Substitutions in a nanobody designed against the bacterial S23 ribosomal protein

The nanobody covered a largely helical surface of the bacterial S23 ribosomal protein, taking in stretches near both ends of the chain and a patch from its middle. The structures were modeled, so every effect on binding described here is a prediction.

Target: MAGKDYRDLIVWQKAMQLTIDVYNLIRQLPLEEKYALSDQMRRSAISIPSNIAEGNARESKRDTNHFLHIAQGSRAELETQLELCLRIGYLSETQLKETLSLSDEVGRMLAGLIKSLKSNL

Starting nanobody: EVQLVESGGGLVQAGGSLRLSCVASGIPLSDLAIAWYRQPPGNERDWVATIIPNTIFYADSVKGRFTVSRDNAKNTLYLQMNSLEPEDTATYYCWDEIHQIWGQGTLVTVSS

Modelled complex:
Amino acid sequence: MAGKDYRDLIVWQKAMQLTIDVYNLIRQLPLEEKYALSDQMRRSAISIPSNIAEGNARESKRDTNHFLHIAQGSRAELETQLELCLRIGYLSETQLKETLSLSDEVGRMLAGLIKSLKSNL
Amino acid sequence: EVQLVESGGGLVQAGGSLRLSCVASGIPLSDLAIAWYRQPPGNERDWVATIIPNTIFYADSVKGRFTVSRDNAKNTLYLQMNSLEPEDTATYYCWDEIHQIWGQGTLVTVSS
């Protein structure tokens, strides 16, 4: 019987890349944000693939779906923080474009998986 | 239980086209999150495309050349592969992301 492996989930792979991209962006933020906005952005980004993996480890589809909702919430939090970076002037639209596009892609994948899980309950 | 069966693989010359099928049973295709993966000889599996309700995603390496479609009446997912290159040589698998069930795979060989 094949076991579950979250590493096979494309949404997890993309969430990992999103996290890496966020870490790269954070290096451009001013040092005074190290324990403020930068720290919050790291936590939000890490939470996305972490909750995807947690949900994948659960036995019930309801629990899996719960953790995917948490991942989606963390993605929305991250997206708000990325927009703050734009509006404060820390990062430009050009610098953010690829990361925001990837965040949107992850969000659409999460929404679809959540919907599919509800259909299979 | 959900089962996935791929077919349509074969030998094709570079620049050619091939259509793969993935027949799902045990649940309506419209309710599934199904991905196409491929495993080149001696390499790890690579993501190709994912179809979920109302949305299809493609890997950058296949965008514009590969198209996913579905026939809900036949509970079948299709992968249309155009402009094939030798680098597309692989065993192609469909995979149910919800239940994490792999099909048996279908071999595509693209010759020069």
């Amino acid at each position: 019987m094949a076991g579950k492996d979250y590493r096979d989930l494309i949404v997890w792979q993309k969430a990992m890349q999103l996290t890496i991209d966020v870490y790269n962006l954070i290096r451009q933020l001013p040092l005074e944000e190290k324990y403020a906005l930068s720290d919050q952005m790291r936590r939000s980004a890490i939470s996305i693939p972490s909750n995807i993996a947690e949900g994948n480890a659960r036995e019930s589809k309801r629990d899996t779906n719960h953790f995917l909702h948490i991942a989606q919430g963390s993605r929305a939090e991250l997206e708000t923080q990325l927009e703050l970076c734009l509006r404060i002037g820390y990062l430009s639209e050009t610098q953010l474009k690829e990361t925001l596009s990837l965040s949107d892609e992850v969000g659409r994948m999460l929404a679809g998986l959540i919907k599919s899980l509800k259909s299979n309950l | 239980e959900v089962q996935l069966v791929e077919s349509g693989g074969g030998l094709v010359q570079a620049g050619g086209s091939l259509r793969l099928s993935c027949v799902a049973s045990g649940i309506p295709l419209s309710d599934l999150a199904i991905a196409w993966y491929r495993q080149p000889p001696g390499n790890e599996r690579d993501w190709v495309a994912t179809i979920i309700p109302n949305t299809i995603f493609y890997a950058d390496s296949v965008k514009g050349r590969f198209t996913v479609s579905r026939d809900n009446a036949k509970n079948t997912l299709y992968l249309q592969m155009n402009s094939l290159e030798p680098e597309d040589t692989a065993t192609y698998y469909c995979w149910d992301e919800i239940h994490q069930i792999w099909g048996q795979g279908t071999l595509v060989t693209v010759s020069s």

Residues were numbered sequentially along each chain, without an antibody scheme. Each round applied substitutions to the running best, initially the starting nanobody.

Round 1 combined D31→G in CDR1 with F57→W in CDR2. The backbone of D31 had hydrogen-bonded to target N120, and F57 had rested against target E105, R108 and M109. Predicted binding under this pair was impaired. The variant could not be placed reliably; tryptophan may have been too bulky, or glycine too flexible.

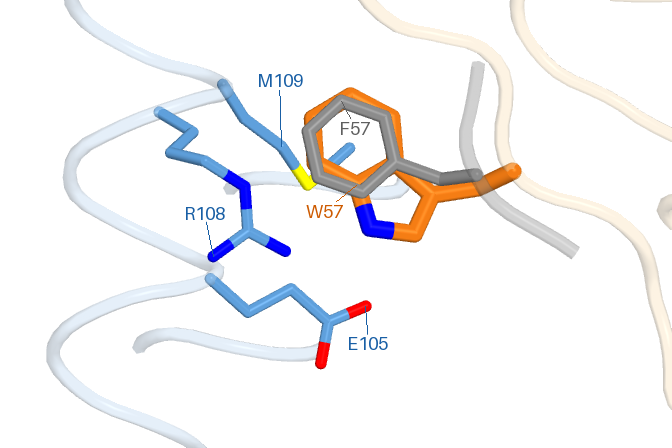
F57→W beside target E105, R108 and M109, with the old side chain gray, the new one orange and target residues blue. Here and below, any dashes link polar atoms that lie close in one sampled model; some don't hold up in repeat predictions, and the text doesn't count them.

Round 2 paired D31→S with H99→N in CDR3, where the original residues had hydrogen-bonded to target N120 and K61, respectively. The predicted effect on binding was favorable, and both substitutions were carried forward. Both bonds persisted, so the contacts did not explain the gain.

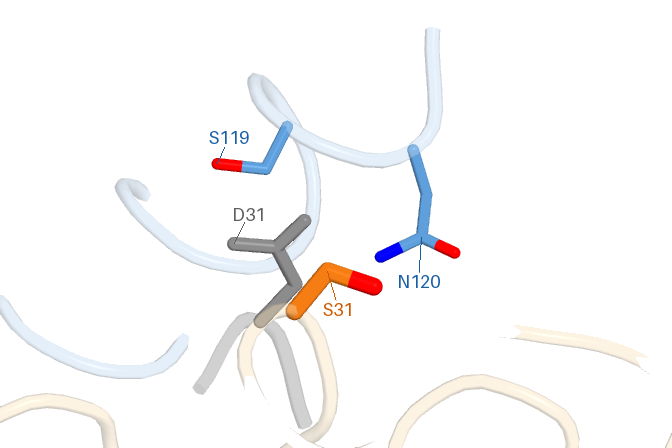
D31→S beside target S119 and N120.

Round 3 tested F57→L, facing target E105, R108 and M109, with N99→R, at the hydrogen bond to target K61. In the running best, the pair appeared strongly unfavorable to predicted binding. No dependable pose emerged. Leucine offered less surface than the ring, and arginine may have repelled the lysine.

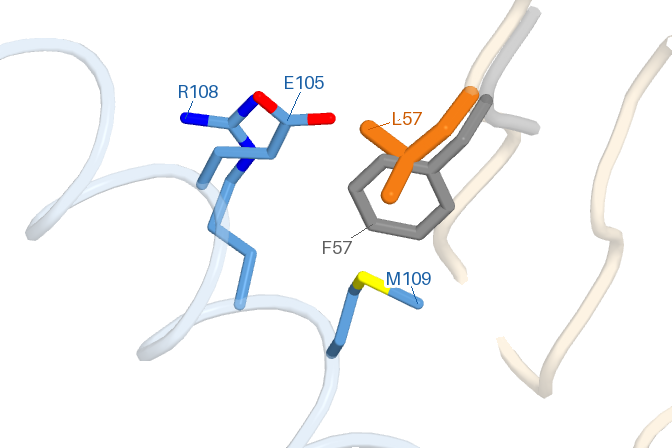
F57→L beside target E105, R108 and M109.

Round 4 introduced E97→L and N99→L in CDR3. E97 had grazed target L9, I10 and L113, while N99 had bonded to target K61. Predicted affinity showed a steep decline from the running best. The pose was uncertain. Leucine side chains cannot hydrogen-bond, which may have mattered at either position.

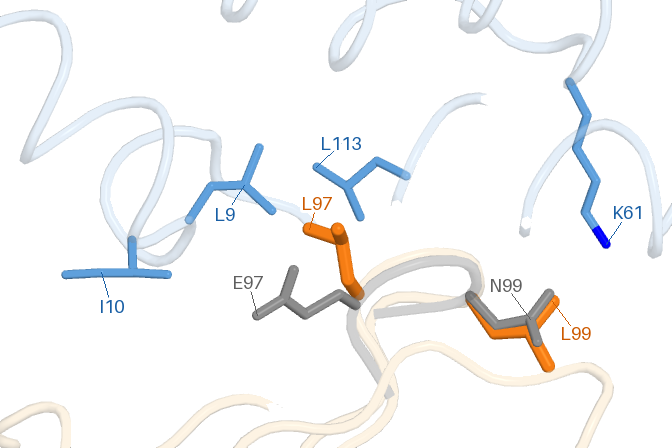
E97→L and N99→L laid onto the earlier pose, near target L9, I10, K61 and L113.

Round 5 combined F57→L, against target E105, R108 and M109, with Q100→R. In CDR3, Q100 had touched target K4 and hydrogen-bonded to target N56 and the D5 backbone. Computed affinity was greatly diminished versus the running best. The model found no reliable arrangement; besides the missing ring, a positive charge near target K4 may have been costly.

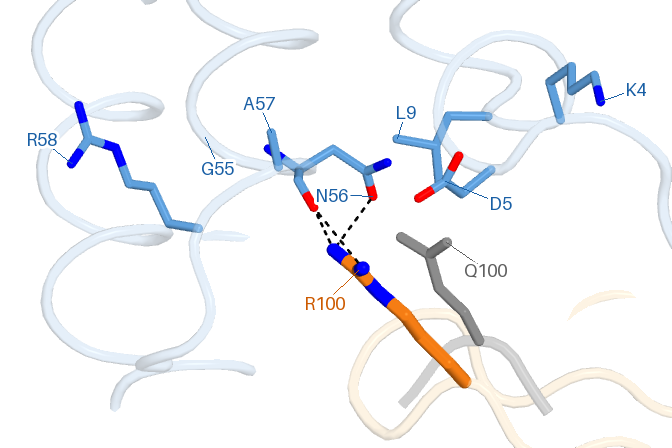
Q100→R among target K4, D5, L9, N56 and R58.

Round 6 made N54→D, at a CDR2 residue that had brushed target K115, and Q100→F, at the contact with target K4, D5 and N56. The pair was predicted to strengthen binding and was retained. D54 made no stable contact, whereas F100 lay against target K4, D5, L9 and N56, and binder E97 settled against target L9. Nonpolar packing plausibly outweighed the lost hydrogen bonds, although neither substitution was tested alone.

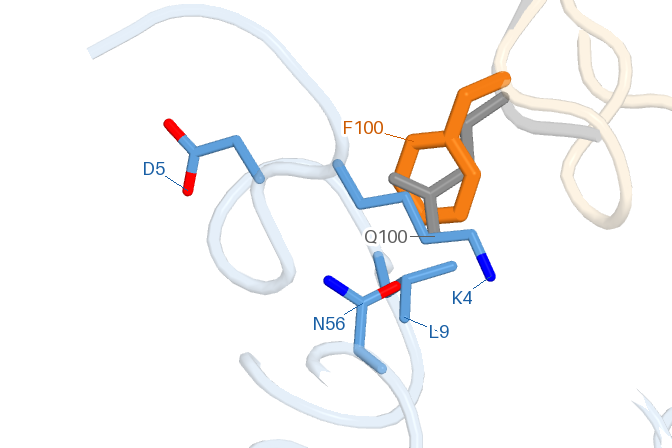
Q100→F among target K4, D5, L9 and N56.

Round 7 tried F57→L with F100→R, replacing the rings against target E105, R108 and M109 and against target K4, D5, L9 and N56. Modeled binding was severely impaired. No trustworthy pose remained, perhaps because both patches lost aromatic packing at once.

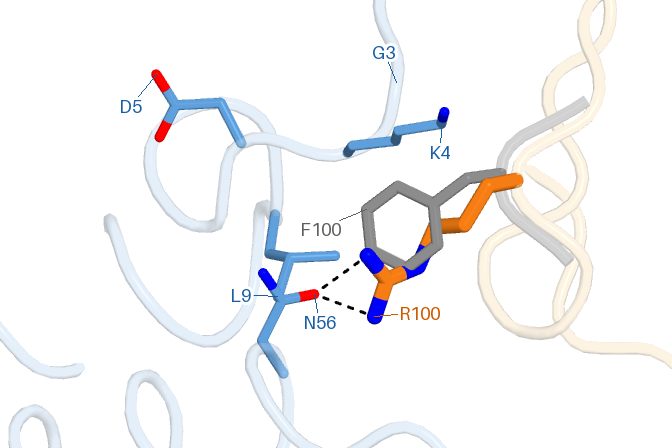
F100→R among target K4, D5, L9 and N56.

Round 8 paired A33→V in CDR1 with W95→R in CDR3. A33 had lightly touched target L113 and S116, and W95 had covered target D8 and L9. The computed effect on binding was highly detrimental. The interface was left undefined. Arginine might pair with D8 but would probably cover L9 poorly, and valine may have crowded the helix.

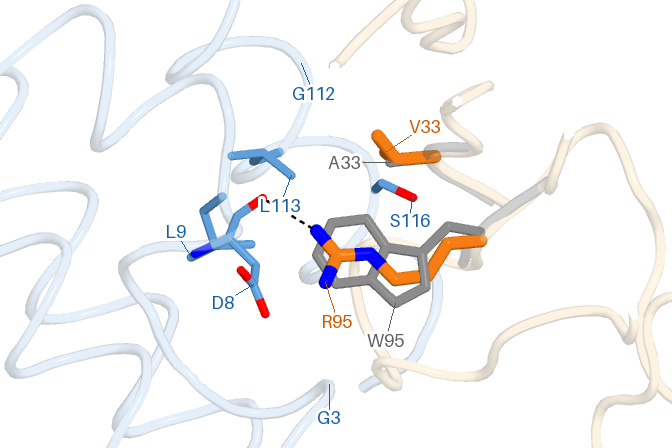
W95→R and A33→V near target D8, L9, L113 and S116.

Round 9 introduced S31→M, at the backbone bond to target N120, and I52→P, where CDR2 met target G112 and L113. The pair seemed very unfavorable to predicted binding. The variant had no reliable placement. Proline, which restricts the backbone and lacks an amide hydrogen, may have distorted CDR2, though methionine could have contributed.

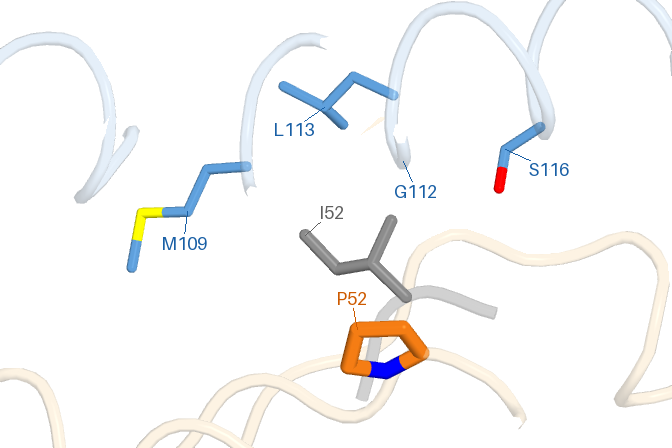
I52→P laid onto the earlier pose, near target M109, G112, L113 and S116.

Round 10 combined I52→M, against target G112 and L113, with P53→D, whose proline had skimmed target G112 and S116. Predicted affinity showed an improvement over the running best, and both substitutions were kept. M52 additionally reached target M109, D53 formed a salt bridge with target K115, and framework R45 gained one with target D8. Longer nonpolar reach and charge pairing could each have helped.

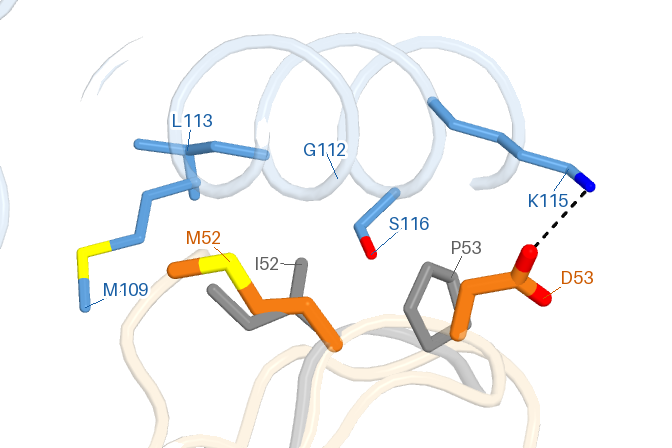
I52→M and P53→D beside target M109, G112, L113 and K115.

Round 11 tested L32→V, at a marginal CDR1 contact with target S116 and N120, alongside F57→L, against target E105, R108 and M109. Expected affinity was sharply diminished. V32 grazed only S116, L57 lost R108, and the binder's R45 salt bridge disappeared. Leucine apparently could not span the patch that phenylalanine had covered.

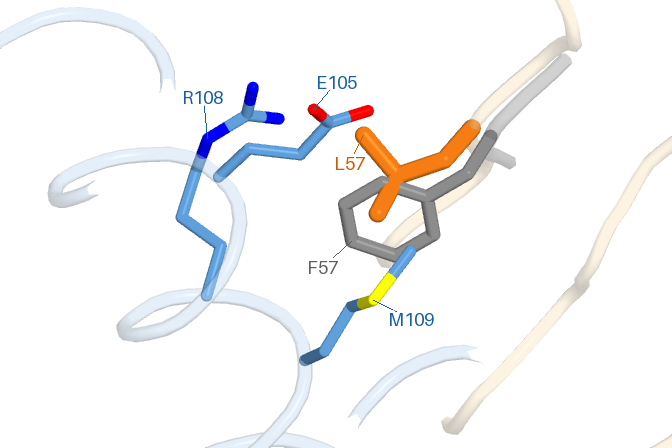
F57→L against target E105, R108 and M109.

Round 12 paired I27→V, in CDR1 at the fringe of target N120, with M52→L, against target M109, G112 and L113. The pair left predicted binding essentially unchanged and was not adopted. V27 had no steady contact, while L52 kept methionine's partners, suggesting that either nonpolar chain fitted. The binder's R45 salt bridge was lost without evident cost.

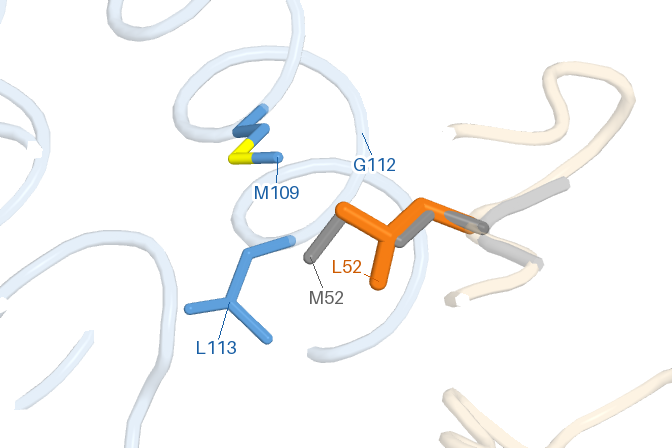
M52→L against target M109, G112 and L113.

Round 13 made F57→Y, facing target E105, R108 and M109, and E97→L, facing target L9. Predicted binding under this pair was heavily impaired. The pose could not be established. The added hydroxyl may have fitted poorly, but E97→L had also accompanied an earlier large decline.

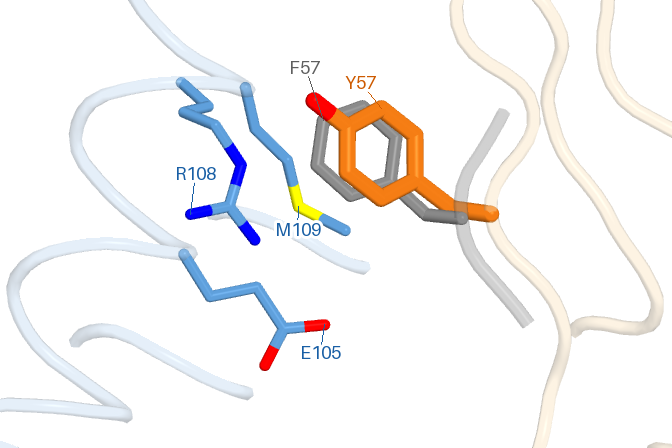
F57→Y beside target E105, R108 and M109.

Round 14 combined M52→I, against target M109, G112 and L113, with E97→D, against target L9. The modeled effect on binding was detrimental. Both new residues kept those partners, but binder W95 lost target L9 and the R45 salt bridge opened. Shorter side chains may have shifted the fit slightly.

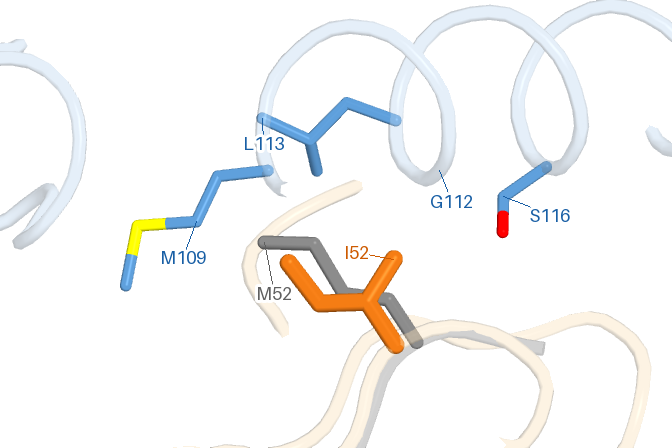
M52→I near target M109, G112, L113 and S116.

Round 15 introduced S31→Q, at the backbone bond to target N120, and E97→M, against target L9. In the running best, the pair appeared unfavorable to computed binding. Q31 kept the bond, but M97 only brushed L9 and the binder's R45 salt bridge was absent. Glutamate may have positioned CDR3 better than methionine did.

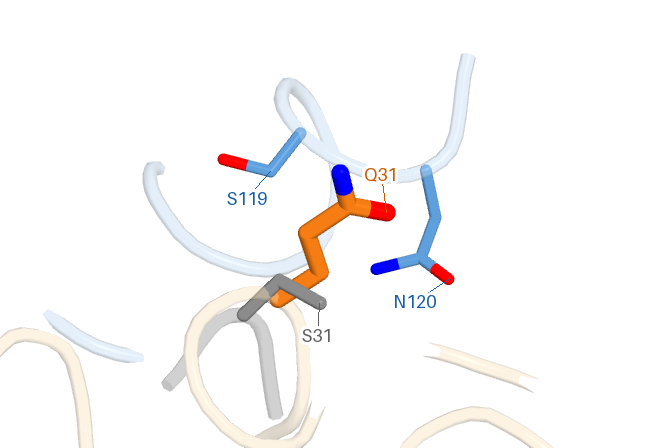
S31→Q beside target S119 and N120.

Round 16 tested S31→N and N99→Y, at the hydrogen bonds to target N120 and K61, respectively. Predicted affinity showed no clear departure from the running best, which stood. N31 preserved the backbone bond, while Y99 leaned on K61 and hydrogen-bonded to N120, perhaps trading one interaction for others of similar worth.

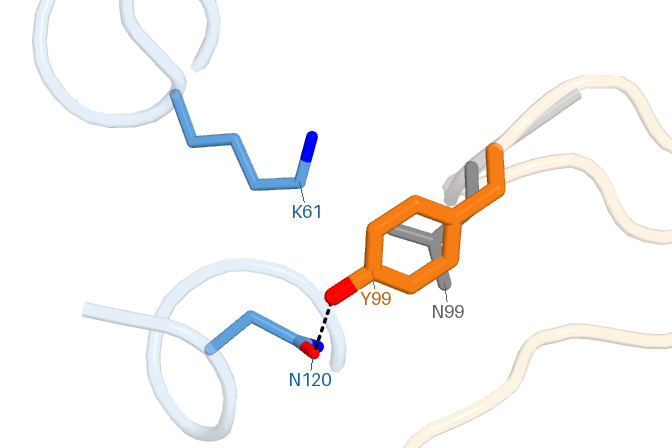
N99→Y beside target K61 and N120.

Round 17 paired T55→D, in CDR2 at the edge of target R108, with I98→V, in CDR3 against target S116, L117 and N120. Expected affinity was approximately retained, and neither was adopted. D55 made no lasting contact, and the binder's R45 salt bridge was lost. V98 exchanged target L117 for K61, suggesting some latitude there.

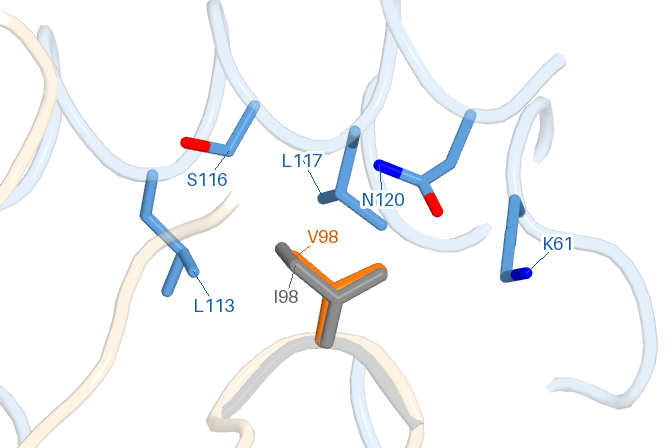
I98→V among target K61, S116, L117 and N120.

Round 18 combined F57→D, against target E105, R108 and M109, with I98→V, against target S116, L117 and N120. The pair was predicted to weaken binding greatly. D57 formed a salt bridge with R108 but sat near the like-charged E105 and left M109. V98 loosened, and binder Y37 and R45 lost their bonds to target D8, although binder T55 and E97 gained contacts. Because valine had been tolerated earlier, aspartate was the likelier cause.

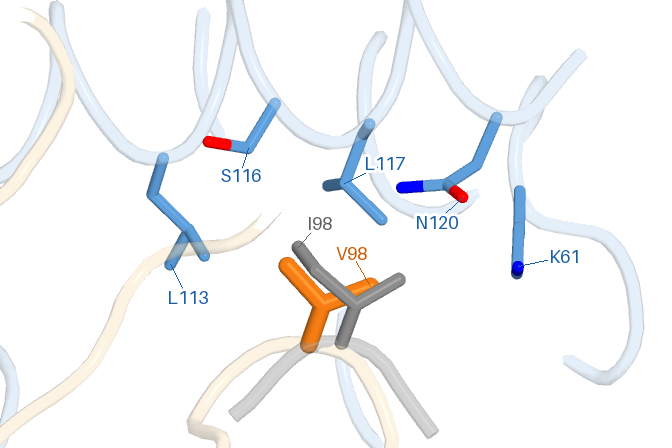
I98→V near target L113, S116, L117 and N120.

Round 19 made E97→D, against target L9, and F100→E, against target K4, L9 and N56. Modeled binding was severely impaired. No credible pose was obtained. Glutamate would remove the ring from L9 and bring negative charge near target D5, possibly compounding the shortening at binder position 97.

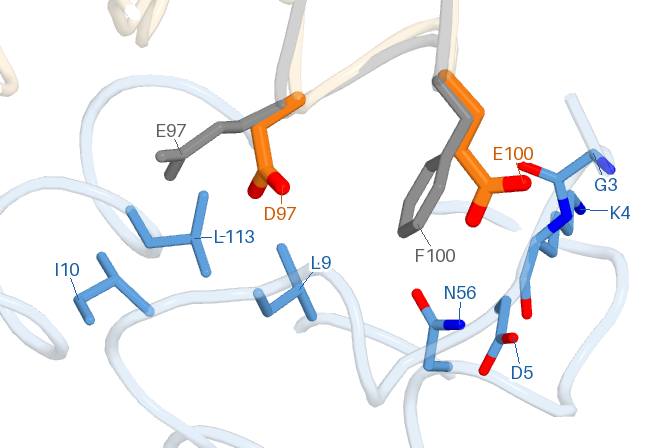
F100→E and E97→D laid onto the earlier pose, near target K4, D5, L9 and N56.

The best design overall came from round 10 and carried D31→S, I52→M, P53→D, N54→D, H99→N and Q100→F. Its predicted binding was far better than that of the start, and its interface was modeled with confidence.

Best design: EVQLVESGGGLVQAGGSLRLSCVASGIPLSSLAIAWYRQPPGNERDWVATIMDDTIFYADSVKGRFTVSRDNAKNTLYLQMNSLEPEDTATYYCWDEINFIWGQGTLVTVSS

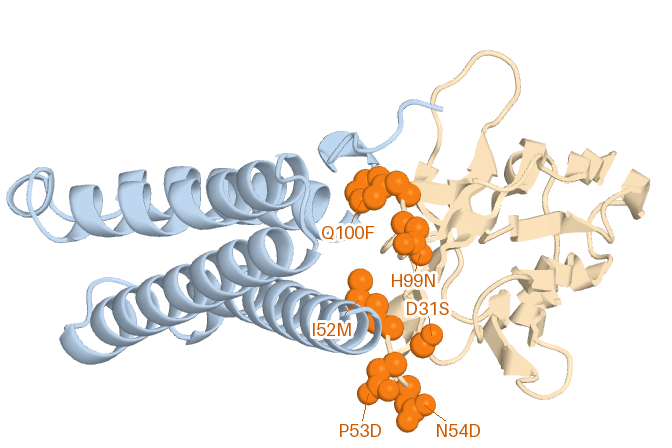
The whole complex, with the target pale blue, the binder pale orange and side chains differing from the start as orange spheres.

The predictions favored a binder with phenylalanine at 57, spanning target E105, R108 and M109, and aromatic rings at 95 and 100 around target L9. They also favored methionine or leucine at binder position 52, over target G112 and L113, and aspartate at 53, beside target K115. Binder position 31 accommodated serine or asparagine, 98 isoleucine or valine, and 99 a neutral hydrogen-bonding residue near target K61. Framework Y37, W47 and W102, never varied, completed the interface around target D8, I10 and K14.

Because substitutions came in pairs, individual effects remained inferences. Within that limit, the predictions argued against replacing binder F57 or E97, and against proline at 52, arginine at 95 or 99, and either charge at 100.